Reshaping a nanobody against a bacterial thioredoxin domain

The target is a thioredoxin domain protein from Pseudomonadota, and the sequence used here may be one domain of a longer chain.

Target sequence: MQNTQMNKADIEQLKGLTVIEFGTNWCSYCQAAQAIIAKALLNYPNVKHIKIEDGKGQRLGRLYIVKLWPTLIFLKDGIELTRLVRPNNEQAISDALHQITNETSH

The site spans a helix, a neighbouring beta strand and the loop that joins them, with the target's N-terminal stretch close by. The binder is a nanobody, a single antibody domain of 125 residues.

Starting nanobody: QVQLVESGGGVVQPGRSLRLSCAASGSGGKIIAGGWYRQAPGKQRELVASIDIEFGITNYADSVKGRFTISRDNSKNTMYLQMNSLKPEDTAVYYCYAKFMIPPLKGGYYYDSYWGQGTQVTVSS

Residues are numbered sequentially along each chain, without an antibody numbering scheme. Every structure here is a model, and computation alone decides whether a substitution strengthens, weakens or maintains binding.

In the starting model, the nanobody's CDR2 loop lies against the target helix, around A38, K39 and L42. Its CDR3 loop reaches the strand that begins at target K48, and framework residues Y37 and W115 meet target P45 in the connecting loop. Each mutant carries a single substitution and is compared with the best design so far, which at first is the starting nanobody.

1. I57→L, in the nanobody's CDR2, is predicted to be tolerated. Isoleucine rests against K39 and L42 of the target helix, while leucine keeps K39 and trades L42 for A38. Elsewhere, nanobody L47 picks up target N43, and nanobody Y109 lets go of target M6 and I50. The two side chains are equally large and similarly greasy, which probably lets either cover this part of the helix. With no clear gain, I57 stays.

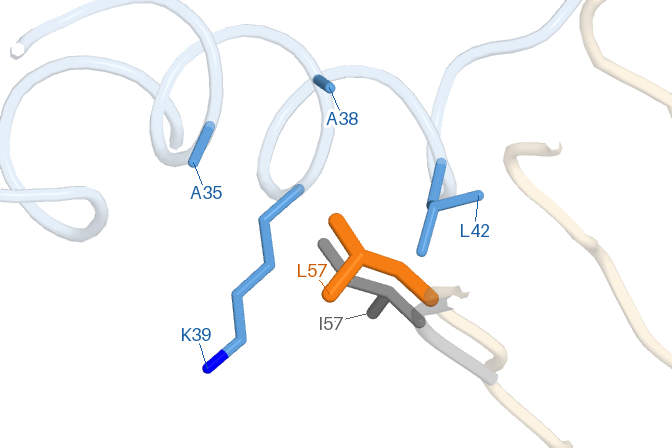
I57→L beside target A35, A38, K39 and L42, with the old side chain in gray, the new one in orange and the target's residues in blue. Here and below, any dashes link polar atoms that lie close in one sampled model; some don't hold up in repeat predictions, and the text doesn't count them.

2. At the same position, I57→S is predicted to be severely damaging. The mutant cannot be placed on the target with any certainty, so its contacts are unknown. Serine is short and polar, and it would leave bare much of the surface that isoleucine covers on target K39 and L42. Taken with the leucine result, this suggests that position 57 needs hydrophobic bulk, with some freedom in its shape.

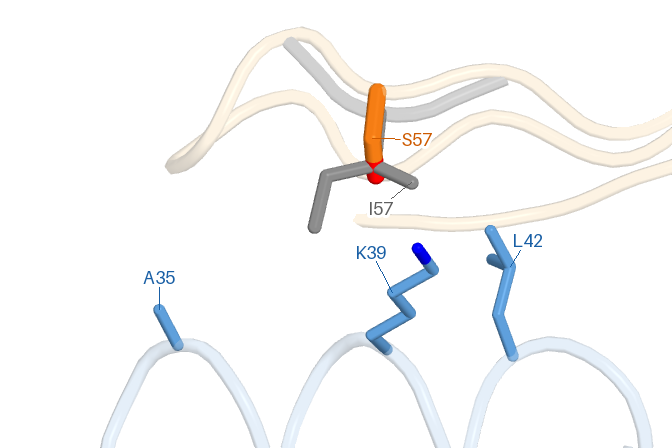
I57→S, with the mutant superimposed on the earlier design's pose, near target A35, K39 and L42.

3. The CDR2 substitution S50→W is predicted to be highly damaging. The original serine sits directly against target L42, and modelling finds no dependable arrangement for the tryptophan version. An aromatic ring might seem a natural partner for leucine, but a gap that fits serine probably has no room for the largest amino acid.

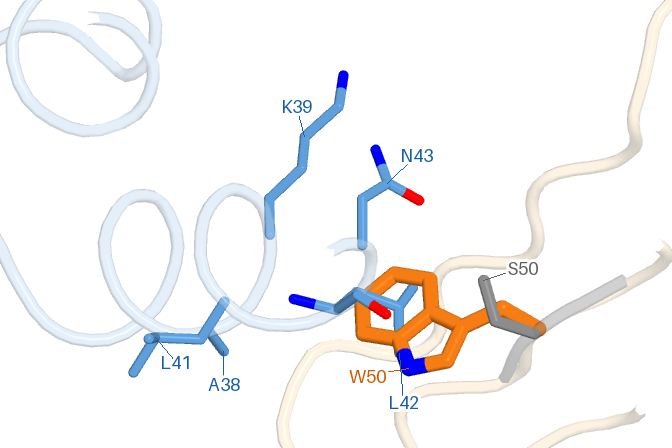
S50→W, with the mutant overlaid on the earlier design's pose, among target A38, K39, L41, L42 and N43.

4. Near the end of CDR3, S113→H is predicted to be damaging. Serine donates a hydrogen bond to the backbone of target P45, whereas the histidine mutant has no trustworthy binding geometry to inspect. Histidine can form hydrogen bonds too, but its ring is bulkier and holds its polar atoms farther out. A plausible reading is that this close approach to the target loop suits a short hydroxyl side chain.

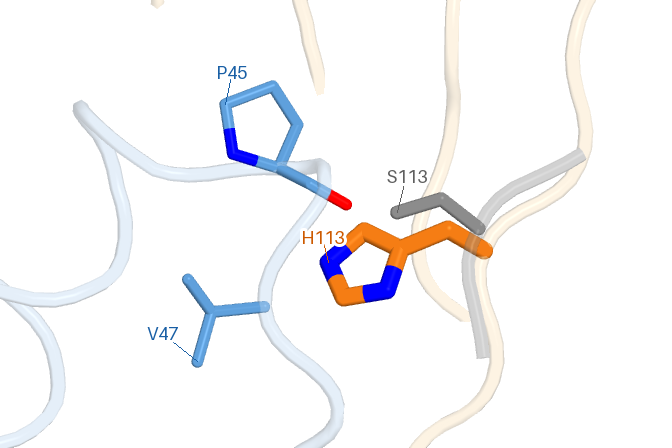
S113→H next to target P45 and V47.

5. I51→F, in CDR2, is predicted to be very damaging. The isoleucine only grazes target L42, and the position of the mutant on the target is left uncertain. So slight a contact does not explain so large a loss. In nanobodies this residue commonly points into the domain's own core, so a larger ring may disturb the support for the neighbouring residues that face the helix.

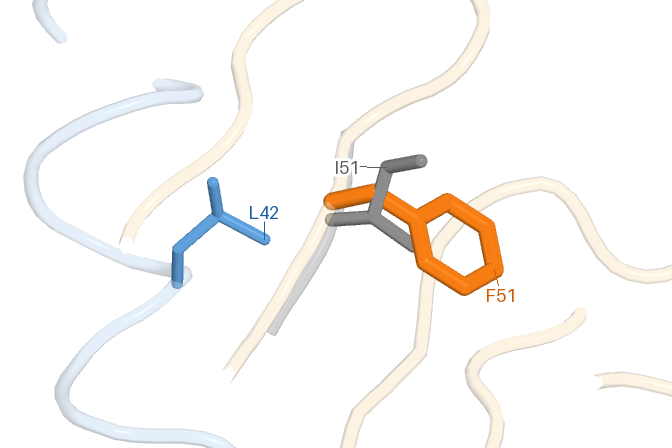
I51→F and the nearby target residue L42.

6. One residue along, D52→R is predicted to be strongly damaging. The compact aspartate lies against target L42, and no reliable complex emerges with arginine in its place. The substitution both lengthens the side chain and reverses its charge, close to the positively charged target K39. Crowding or repulsion could be responsible, and this mutant cannot separate them.

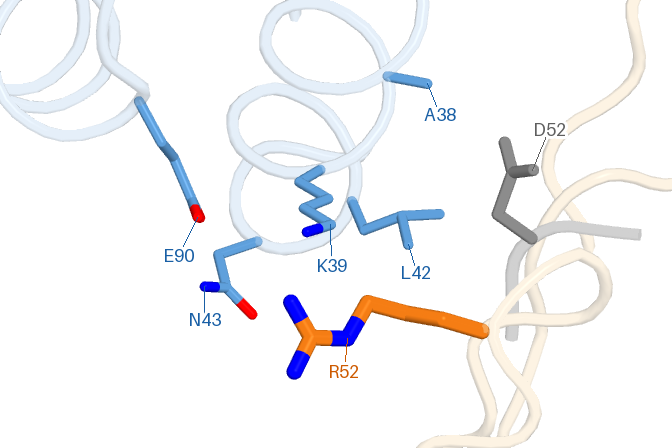
D52→R with target A38, K39, L42, N43 and E90.

7. In the middle of CDR3, G108→I is predicted to be advantageous. Glycine has no lasting contact with the target, while isoleucine settles against target M6. The surrounding loop adjusts as well: nanobody G107 gains a backbone-to-backbone hydrogen bond with target E53, and nanobody Y109 and Y111 come to rest against target K51. In exchange, Y109 leaves target M6 and I50, and nanobody K99 no longer leans on target P45.

Isoleucine offers a hydrophobic partner for methionine, and its branched side chain favors an extended backbone. It may therefore both take over the M6 contact and help CDR3 lie along the target strand. This mutant becomes the best design so far.

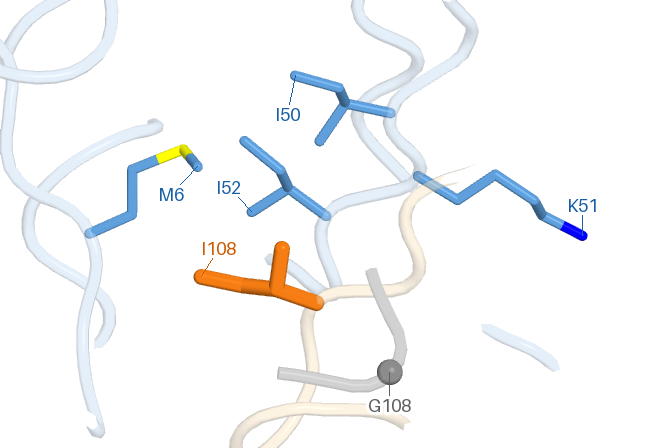
G108→I, with the old binder superimposed on the new pose, near target M6, I50, K51 and I52.

8. Also in CDR3, K106→P is predicted to be advantageous. Lysine merely brushes target T4, and proline makes no persistent contact at all, so the contacts do not account for the gain. Proline restricts the backbone and might hold the loop in a useful shape just before it meets the target strand. Removing a positive charge could also matter. P106 is carried forward together with I108.

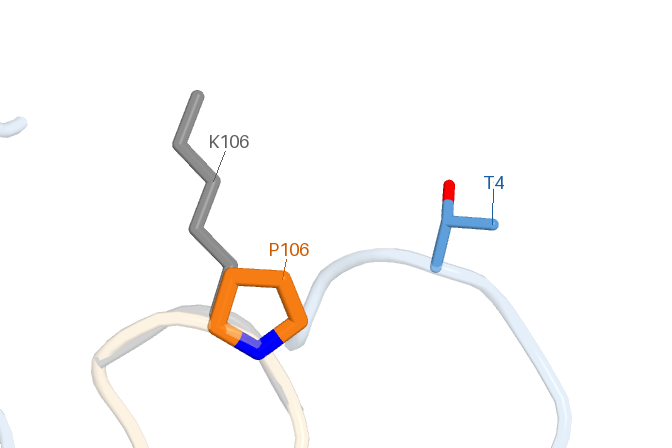
K106→P near target T4.

9. Back in CDR2, D52→I is predicted to be severely damaging. Aspartate touches target L42, while isoleucine reaches A38 and K39 as well. Its neighbours give way, however: nanobody F55 loses target A38 and nanobody I57 loses target L42. Farther off, nanobody Y37 exchanges its contact with target P45 for a hydrogen bond to the L42 backbone.

The new side chain seems to compete for surface that is already well covered. Since arginine also fares badly here, the small size or negative charge of aspartate probably matters. D52 is retained.

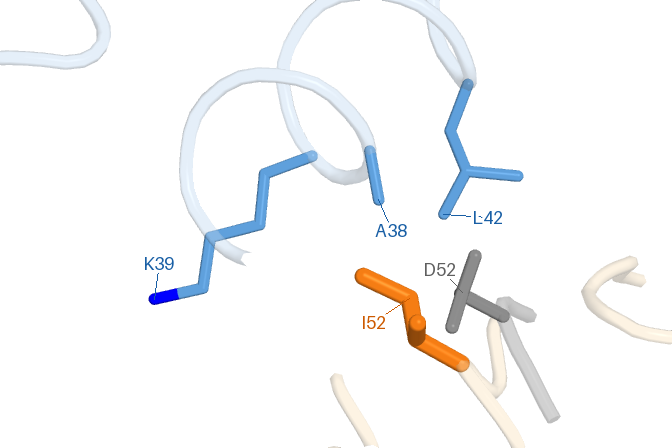
D52→I against target A38, K39 and L42.

10. The CDR3 substitution Y111→F is predicted to be tolerated. Both residues form a backbone-to-backbone hydrogen bond with target H49, and both lay their rings against H49 and K51. Phenylalanine lacks only the hydroxyl group, which therefore appears to contribute little. As there is no clear improvement, the best design so far keeps Y111.

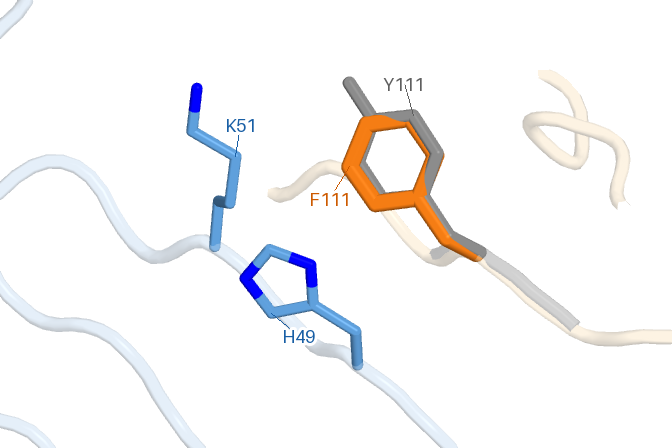
Y111→F alongside target H49 and K51.

11. G107→P, in CDR3, is predicted to be damaging. The backbone hydrogen bond that glycine makes with target E53 survives, and the proline ring adds a contact with that same residue, but nanobody Y109 loses its side-chain contact with target K51. Glycine allows backbone angles that other residues find difficult, and the loop may need that freedom here. The benefit of proline at 106 does not extend to the position next door.

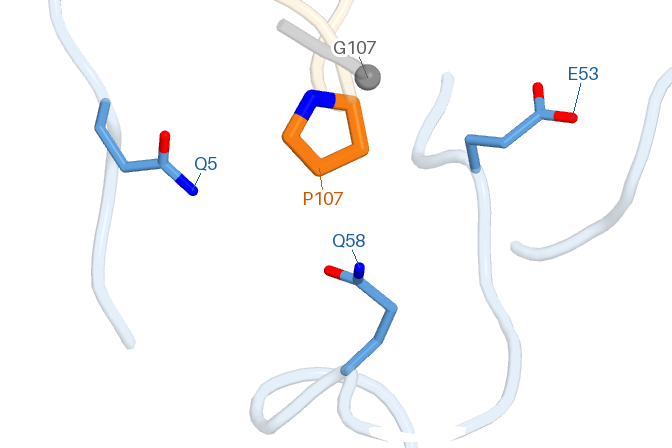
G107→P near target Q5, E53 and Q58.

12. At the tip of CDR2, F55→N is predicted to be highly damaging. Phenylalanine spreads across target Q34, A35 and A38, whereas asparagine reaches only A38. Nanobody K99 regains its contact with target P45, which evidently does not compensate. Alanines leave a flat, nonpolar patch on a helix, and a broad ring is likely to cover it far better than a small polar amide can.

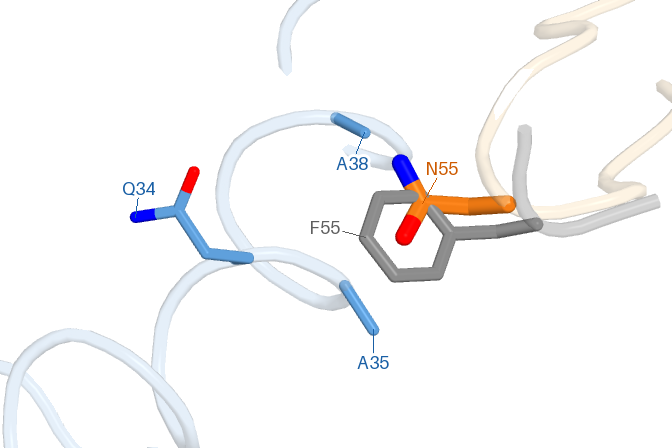
F55→N facing target Q34, A35 and A38.

13. G107→W is predicted to be damaging. Like proline at this CDR3 position, tryptophan preserves the backbone hydrogen bond to target E53 and adds a side-chain contact with it. No contact is lost, so the contacts alone leave the result unexplained. That two such different replacements both fall short suggests that glycine is useful for its flexibility or its lack of bulk, and it stays.

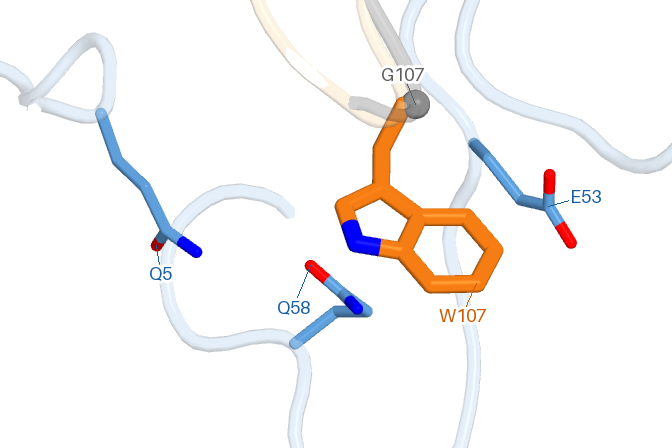
G107→W with target Q5, E53 and Q58.

14. In CDR3, S113→M is predicted to be very damaging. Methionine still touches target P45 but cannot make serine's hydrogen bond to its backbone. Nanobody W115 also loses its hydrogen bond to target N46, while nanobody L105 gains a contact with target Q5. Nonpolar contact appears to be a poor exchange for these polar links. Along with the histidine result, this points to a need for a small hydrogen-bond donor at 113.

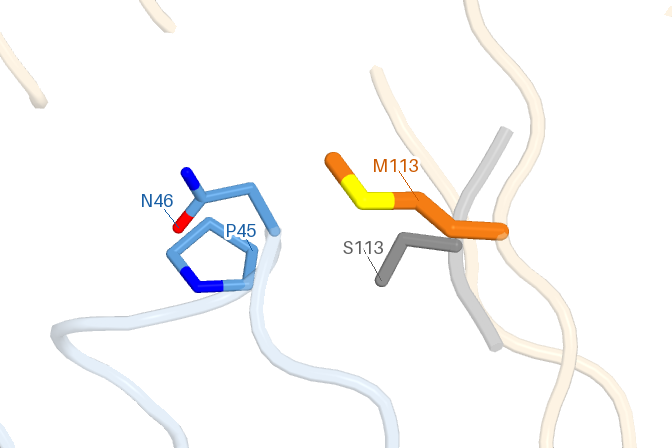
S113→M beside target P45 and N46.

15. Y109→E, in the part of CDR3 that runs along the target strand, is predicted to be advantageous. Tyrosine forms a backbone-to-backbone hydrogen bond with target K51 and also leans against that residue. Glutamate keeps the hydrogen bond and gives up the side-chain contact. A negative charge near lysine could be favorable, but the model shows no salt bridge, so that explanation remains tentative. E109 joins P106 and I108 in the best design so far.

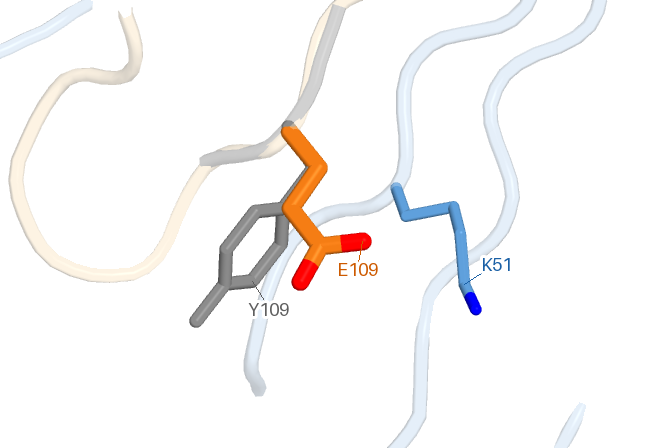
Y109→E next to target K51.

16. Tried again, now with E109 present, D52→I is predicted to be strongly damaging. As before, isoleucine extends the aspartate's contact with target L42 to include A38 and K39, and nanobody I57 loses its hold on L42. This time F55 keeps its contacts. The loss shared by both backgrounds is the one between I57 and L42, which supports the idea that isoleucine at 52 disturbs the fit of CDR2 on the helix.

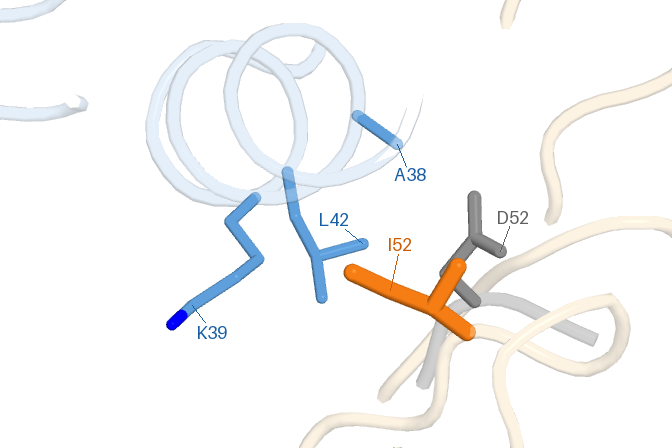
D52→I in the design carrying E109, with target A38, K39 and L42.

17. In CDR2, S50→R is predicted to be damaging. Arginine keeps serine's contact with target L42 and reaches on to N43, touching it and forming a hydrogen bond. Meanwhile, nanobody N59 loses its own hydrogen bond to N43, so the new bond merely replaces an existing one. With tryptophan also unfavorable, position 50 seems best suited to a small residue, and serine remains.

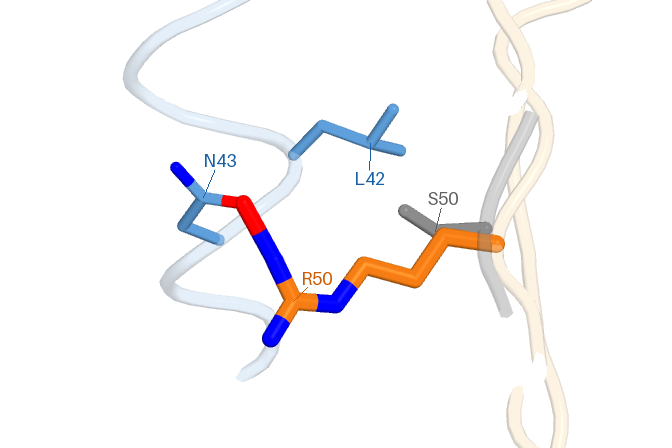
S50→R near target L42 and N43.

The best design overall is mutant 15, which carries K106→P, G108→I and Y109→E, all in CDR3. It is predicted to bind far better than the starting nanobody, and its interface is modelled with confidence.

Final nanobody: QVQLVESGGGVVQPGRSLRLSCAASGSGGKIIAGGWYRQAPGKQRELVASIDIEFGITNYADSVKGRFTISRDNSKNTMYLQMNSLKPEDTAVYYCYAKFMIPPLPGIEYYDSYWGQGTQVTVSS

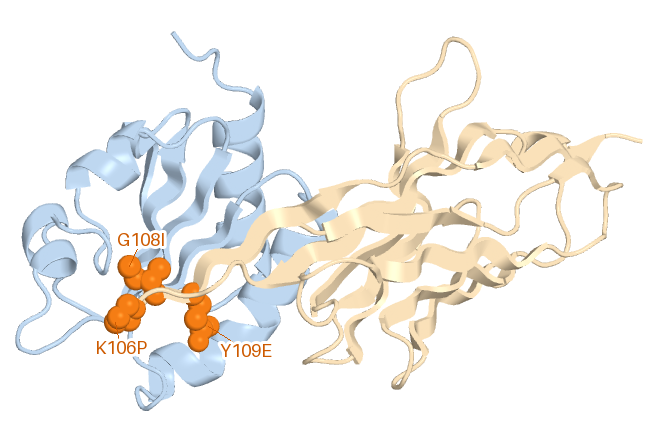
The whole final complex, with the target in pale blue, the binder in pale orange and the side chains that differ from the start as orange spheres.

So what does this target want from a binder? On its helix, the predictions favor a broad aromatic residue at nanobody position 55 over target Q34, A35 and A38, and a hydrophobic residue such as isoleucine or leucine at 57. Around target L42 they favor keeping the compact S50 and D52, with I51 between them and N59 bonded to target N43.

At the target's connecting loop, the favored arrangement has a short hydroxyl side chain at nanobody 113, bonded to the backbone of target P45. Nanobody Y37, Y97 and W115 also surround that proline in the final model, although none of them is varied here.

Along the target strand, the predictions favor backbone pairing of nanobody positions 107, 109 and 111 with target E53, K51 and H49. The preferred side chains are proline at 106, glycine at 107, a hydrophobic isoleucine at 108 against target M6, glutamate at 109, and either tyrosine or phenylalanine at 111. They argue against larger residues at 50, 51, 107 and 113, against arginine or isoleucine at 52, and against small polar residues at 55 and 57. Extra contacts are a poor guide on this surface, especially when a new side chain makes them at a neighbour's expense.